# Fitting a nanobody to a Rhodococcus SRPBCC protein

This site posed a problem of mixed chemistry. Hydrophobic side chains on its strands and helices lay close to acidic residues, so a binder had to cover nonpolar surface while leaving nearby carboxylates with hydrogen-bond partners or access to water. The target was an SRPBCC domain-containing protein from Rhodococcus, possibly a single domain of it, and the binder was a 123-residue nanobody.

Target sequence: MSDVLTQSITIATSPEEVWTLLTTLDAITGWYEEWDEIEHISSVESLKMDFTFRLKNHSKKQEVTCRVVEVDAPRRLSWNEYSDRGSGVRVSFVLAPDGAGSTVLTHSKRTIAAIDNY

Starting nanobody: QVQLQESGGGLVQAGGSLRLSCTASGRTLSIVNMGWFRQAPGKEREFVATVFLYGGSTDYADSVKGRFTISRDNAKNTVYLQMNSLKPEDTAVYYCAAETVTIGRLRFSWDYWGQGTQVTVSS

Backbone model:
Amino acid sequence: MSDVLTQSITIATSPEEVWTLLTTLDAITGWYEEWDEIEHISSVESLKMDFTFRLKNHSKKQEVTCRVVEVDAPRRLSWNEYSDRGSGVRVSFVLAPDGAGSTVLTHSKRTIAAIDNY
Amino acid sequence: QVQLQESGGGLVQAGGSLRLSCTASGRTLSIVNMGWFRQAPGKEREFVATVFLYGGSTDYADSVKGRFTISRDNAKNTVYLQMNSLKPEDTAVYYCAAETVTIGRLRFSWDYWGQGTQVTVSS
């Protein structure tokens, strides 16, 4: 049974503009508070399927490698976060208009089974 | 922490123009929205204009539409309010404000405000 942590926030703008916020790579550590440094691994600067980057938290001495696994602009963005231990976390962002000009952003994390590739 | 500094206020005759500037410093990566509010003596603070920094969408109070234009220079962490066709009723202290978001803590709020700059429009 996977644990799922889900949180929602309303942002007073369109899904397209929230999408631009989420996909501006150099801005991620401004709003994604858990991490204080991002390192681009992929040479392509667009957030697309299989795009890979690293996130670091210096005070906790944690790092994860992230791979984009879902892109449905401007509605859904997901990546998997992998640590040294083999277990992964799927992080998802789902955007829905609220009918009044704002966007409900749902952020979720789900532990995923580690699939070691030999 | 974010600090905001306004400039550009002053005295101007009705029908004139002014341009206000607001520069953000400190931890600016969390800022997603910037705007202007104003407060005339004896009145409540009122919304004037905003710009979303990740797409450029703008919004204006009805009383200033067509006369005021908000714009931004992200490289300078600065927003501008171009105020044209000024009227005596535009006389107020104008405040710059910044809205931040932190998704891990689910915060989105106008947390940061400047000190204000006086705009006086004479007849």

Every structure and binding outcome here was computed, not measured. Numbering runs sequentially along each chain, without an antibody scheme. Each trial was compared with the parent, meaning the best design up to that point.

At the start, the nanobody's CDR2 lay against the target's helical side around Glu17, Thr20 and Leu21, with Val32 of CDR1 also touching Leu21. CDR3 reached the target's strand residues Ile9, Ile11 and His107, along with Trp31 and Glu33.

## CDR2 and the flanks of CDR3

Trial 1 made Tyr54→Trp in CDR2, and predicted engagement of the target waned. The tyrosine had rested against the target's Thr20, Leu21, Thr24 and Ala27, whereas the variant could not be placed reliably. The larger indole may have fitted that patch poorly.

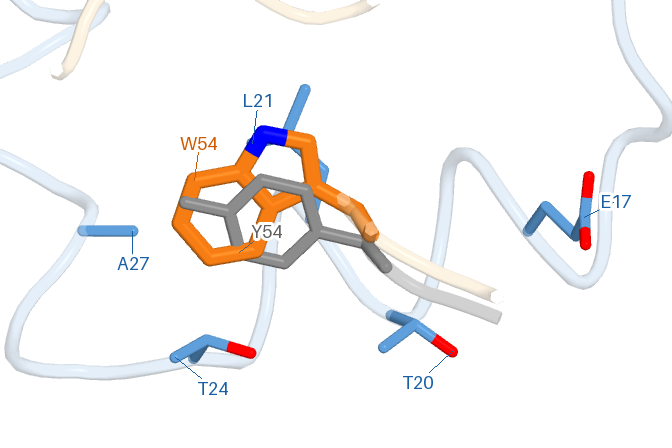
Tyr54→Trp near the target's Thr20, Leu21, Thr24 and Ala27, with the old side chain gray, the new one orange and target residues blue. Throughout, dashed lines are the polar contacts of just the one model drawn; the text counts only contacts that most of the models share.

Trial 2 tested Arg107→Trp in CDR3, which our model estimated to diminish binding. The arginine had only grazed the target's Ile9, and the variant had no dependable pose. So faint a contact does not explain the loss.

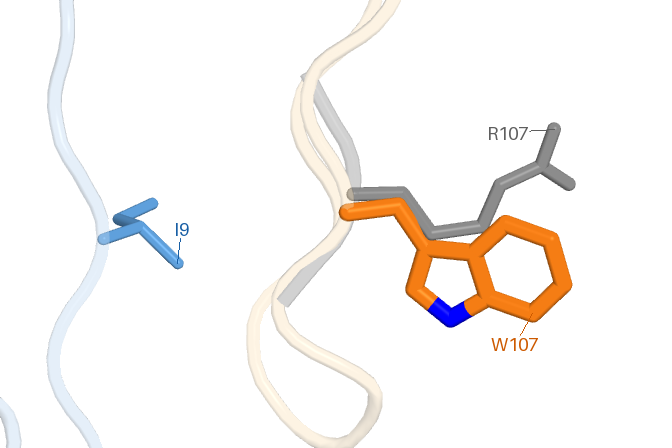
Arg107→Trp beside the target's Ile9.

In trial 3, Gly55→Thr in CDR2, the predicted interaction suffered. The glycine had just brushed the target's Glu17, and with threonine the placement became uncertain. A branched side chain may have hindered a turn that glycine made easily.

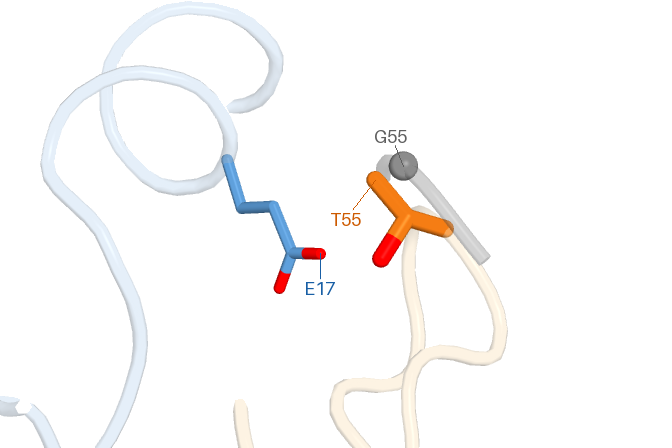
Gly55→Thr beside the target's Glu17.

Trial 4 carried Gly104→Pro in CDR3 and underperformed the parent in predicted binding. The glycine had made marginal contact with the target's Gln7, and no trustworthy pose emerged for the variant. Proline restricts the backbone and lacks an amide hydrogen, either of which could have disturbed the loop.

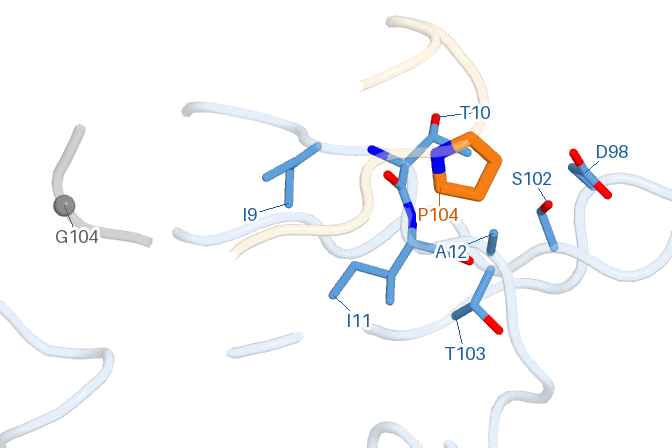
Gly104→Pro, laid onto the parent's pose, with the target's Ile9, Thr10, Ile11 and Ala12 drawn.

## CDR3 around the target's Trp31 and Glu33

With Ile103→Tyr in trial 5, modelled engagement weakened. The isoleucine had packed against the target's Trp31 and His107 and shared a backbone-to-backbone hydrogen bond with Trp31. The variant's pose was unreliable, perhaps because the ring was too bulky to preserve that arrangement.

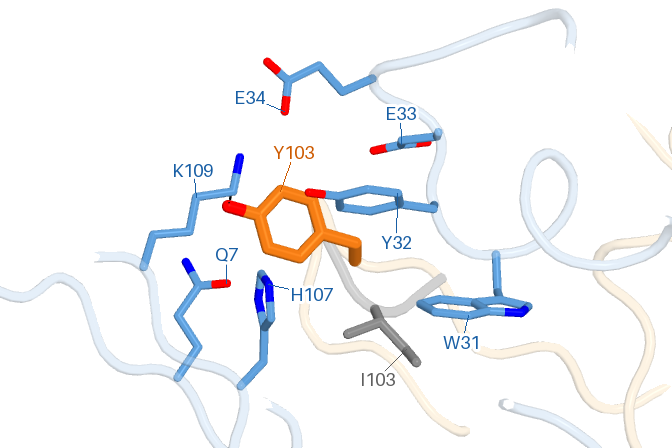
Ile103→Tyr among the target's Trp31, Tyr32, Glu33 and His107.

Trial 6 introduced Val101→Leu, and our model estimated a large boost in binding. Valine had touched the target's Ile11, while leucine reached Trp31 as well. The backbones of the binder's Gly104 and Arg105 gained hydrogen bonds to the target's Glu33, and its Phe108 picked up the target's Ala12. An extra carbon apparently filled hydrophobic space and helped seat the loop. This variant became the parent.

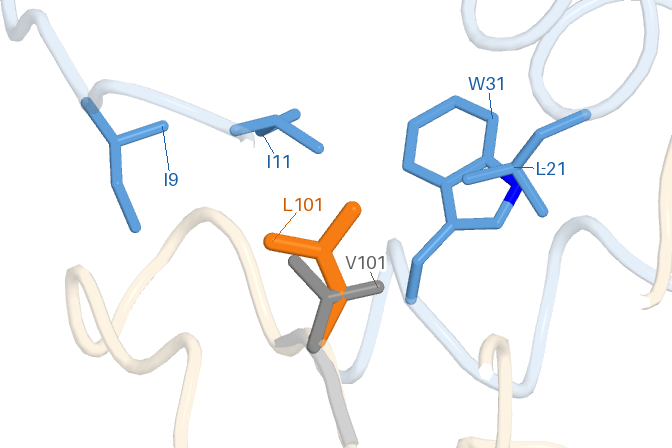
Val101→Leu with the target's Ile9, Ile11, Leu21 and Trp31.

Trial 7 was Arg105→Gly, and the predicted interaction was essentially unaffected. The arginine had formed a salt bridge with the target's Glu33 in the starting design, but in this parent it bonded through its backbone. Glycine kept that hydrogen bond, suggesting the side chain contributed little. The parent was retained.

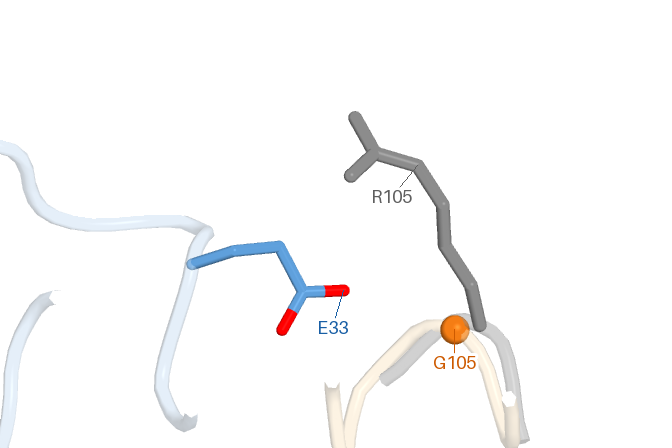
Arg105→Gly beside the target's Glu33.

The binder carrying Leu101→Met, in trial 8, fell short of the parent in predicted binding. Methionine kept the target's Ile11 and Trp31 and added its Ile9, Leu21 and Leu105, but the binder's Gly104 lost its hydrogen bond to Glu33. Touching more residues did not mean fitting better, and the longer, more flexible chain may have shifted the loop.

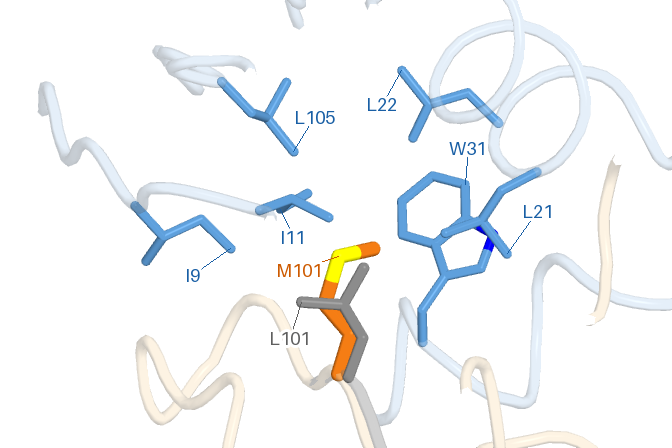
Leu101→Met among the target's Ile9, Ile11, Leu21, Trp31 and Leu105.

After Phe108→Trp in trial 9, computed engagement declined. Both rings covered the target's Ile9 and Ile11, but tryptophan lost Ala12. The binder's Arg105 regained its salt bridge and Leu106 met the target's Ser8, while the backbone bonds from Gly104 and Arg105 to Glu33 disappeared. The bigger ring seemed to push CDR3 into a less favorable position.

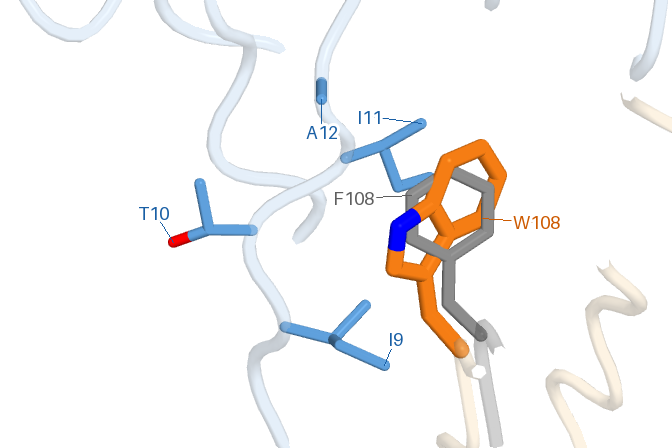
Phe108→Trp over the target's Ile9, Ile11 and Ala12.

## CDR2 and CDR1 along the target's helices

Trial 10 made Gly56→Arg, which our model estimated to reduce binding sharply. The glycine backbone had hydrogen-bonded to the target's Glu17, and the variant had no credible pose. Although arginine complements glutamate in charge, this turn probably needed glycine's small size or backbone freedom.

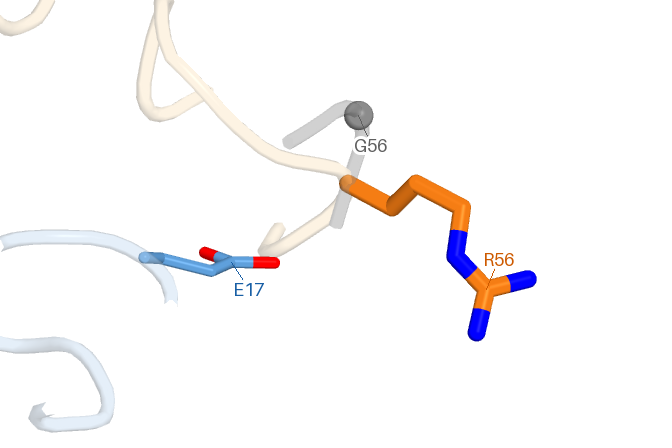
Gly56→Arg beside the target's Glu17.

In trial 11, Leu29→Asn in CDR1, the predicted interaction benefited. Leucine had only skimmed the target's Asp26, Ala27, Thr29 and Gly30. Asparagine hydrogen-bonded to the Asp26 backbone and to Thr29, so a short amide apparently suited this polar edge better than a loosely placed hydrocarbon. The edit joined Leu101 in the new parent.

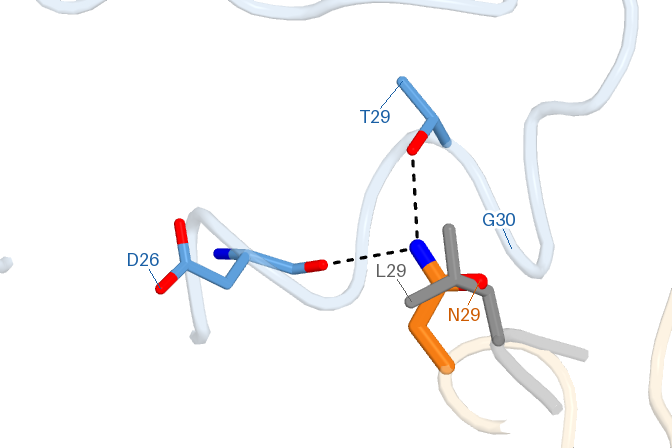
Leu29→Asn with the target's Asp26, Thr29 and Gly30.

## The CDR3 tip and its surroundings

Trial 12 combined Tyr54→His, Ile103→Tyr and Arg105→Lys, and it trailed the parent badly in predicted binding. In the parent, Tyr54 held its helical patch, Ile103 contacted the target's Trp31, Phe93, Leu105 and His107, and Arg105 formed a salt bridge with Glu33. The variant could not be positioned with confidence. Tyr103 had already fared poorly alone, but this loss could not be divided among the edits.

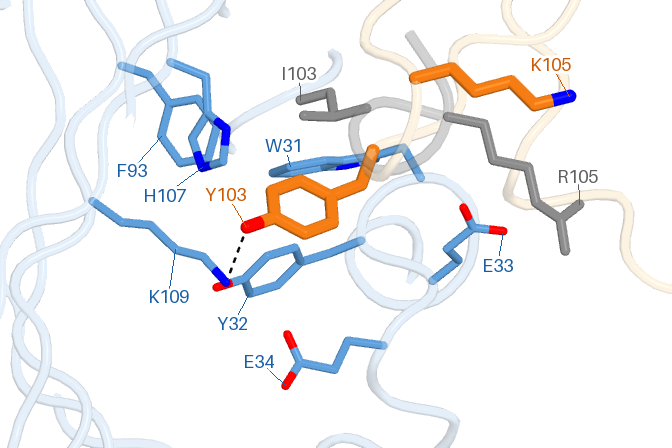
Ile103→Tyr and Arg105→Lys near the target's Trp31, Glu33, Phe93 and His107.

With Ile103→Trp in trial 13, predicted engagement fell steeply. Tryptophan packed against the target's Ile9, Leu105 and His107 and hydrogen-bonded to His107 and, through its backbone, to Glu33. However, it gave up Phe93 and both the packing and the backbone bond with Trp31. The binder's Leu101, Thr102 and Phe108 also lost Ile11, Glu33 and Ala12, respectively. As with tyrosine, a large aromatic seemed too much for this position.

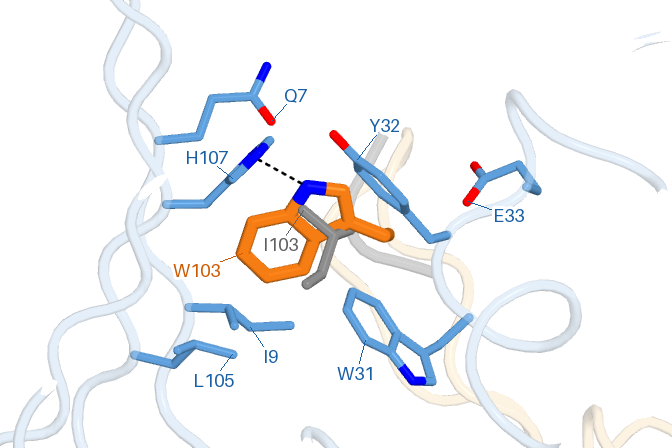
Ile103→Trp among the target's Ile9, Trp31, Glu33, Leu105 and His107.

Trial 14 brought together Thr102→Ser, Gly104→Gln and Leu106→Gly, and our model estimated that binding improved. Serine hydrogen-bonded to the target's Glu33, where threonine had only packed. Glutamine also lay against Glu33, where glycine had merely brushed Trp31. Position 106 went from packing on the target's Gln7 to grazing Gln7 and Ile9.

The binder's Ile103 gained a backbone bond to Gln7 but left the target's Phe93 and Leu105, and Phe108 left Ile9. Better polar pairing may have outweighed the lost packing, though no edit could be credited alone. All three were carried forward.

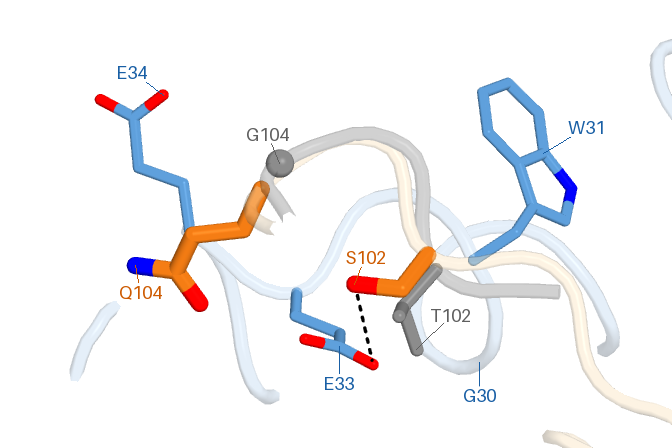
Thr102→Ser and Gly104→Gln near the target's Trp31 and Glu33.

Trial 15 was Arg105→Ser, and the modelled interaction stayed about level. Arginine had hardly reached the target's Glu33, while serine bonded to it through both backbone and side chain. The binder's Gln104 gained the target's Tyr32 and a bond to the Glu33 backbone, and Ile103 regained the target's Leu105. Against that, Leu101 lost Ile11, and the Ser102 bond to Glu33 and Ile103 bond to Gln7 broke. These changes apparently cancelled, and the parent stayed.

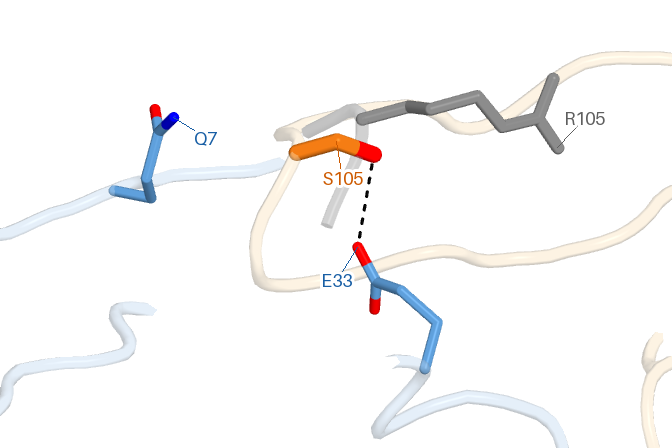
Arg105→Ser with the target's Gln7 and Glu33.

Trial 16 carried Val32→Gly, Ile103→Leu and Gly106→Tyr, and roughly matched the parent in predicted binding. Position 32 lost the target's Leu21, which the binder's Phe52 picked up. Leu103 kept the Trp31 backbone bond and the packing on Trp31 and Tyr32, exchanged His107 for Phe93, and traded a backbone bond with Gln7 for one with Glu33. Tyr106 covered the target's Gln7 and Ile9 and both packed on and hydrogen-bonded to His107.

Elsewhere, the binder's Asn29 gained the target's Ala27 and Gly30, and Phe108 lost Ala12. Individual gains and losses could have masked each other, and none of these edits was kept.

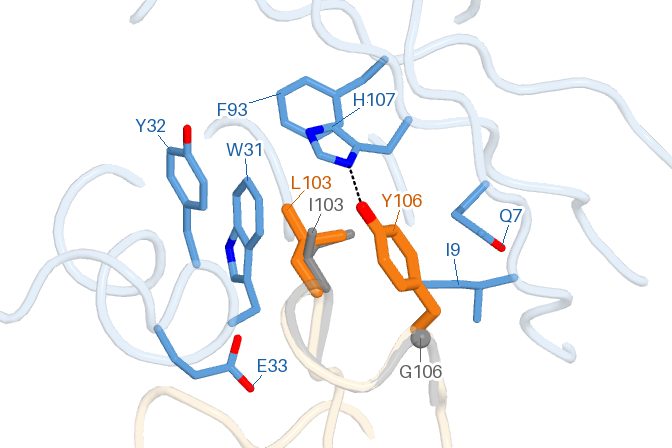
Ile103→Leu and Gly106→Tyr among the target's Gln7, Ile9, Trp31, Phe93 and His107.

## The whole interface

The best design came from trial 14 and carried Leu29→Asn, Val101→Leu, Thr102→Ser, Gly104→Gln and Leu106→Gly. Its predicted binding was far better than that of the start, and its interface was modelled with confidence.

Final nanobody: QVQLQESGGGLVQAGGSLRLSCTASGRTNSIVNMGWFRQAPGKEREFVATVFLYGGSTDYADSVKGRFTISRDNAKNTVYLQMNSLKPEDTAVYYCAAETLSIQRGRFSWDYWGQGTQVTVSS

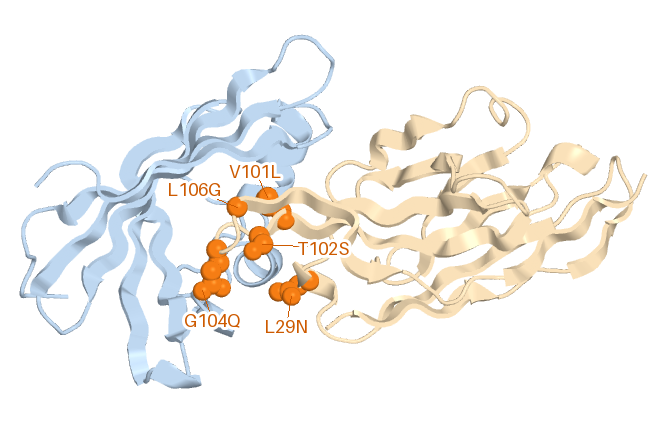
The whole final complex, with the target pale blue, the binder pale orange and side chains that differ from the start as orange spheres.

The predictions favored moderately sized hydrophobic residues at the center. On the binder, that meant leucine at 101 against the target's Ile9, Ile11 and Trp31, and phenylalanine at 108 over Ile11 and Ala12. It also meant isoleucine at 103, with its backbone paired to Trp31. Leucine there was tolerated, but was tested only alongside other edits.

Around that center, they favored neutral polar groups: the binder's Asn29 at the target's Asp26 and Thr29, and Ser102 and Gln104 at Glu33, in combination with Gly106. Position 105 did not appear to need a positive charge. In CDR2, they favored keeping Tyr54 on the helical patch and glycines at 55 and 56, with the backbones of 56 and 57 bonded to the target's Glu17.

The changes to avoid, by these predictions, were tyrosine or tryptophan at binder position 103, tryptophan at 54, 107 or 108, methionine at 101, proline at 104, and added bulk in the CDR2 glycine turn.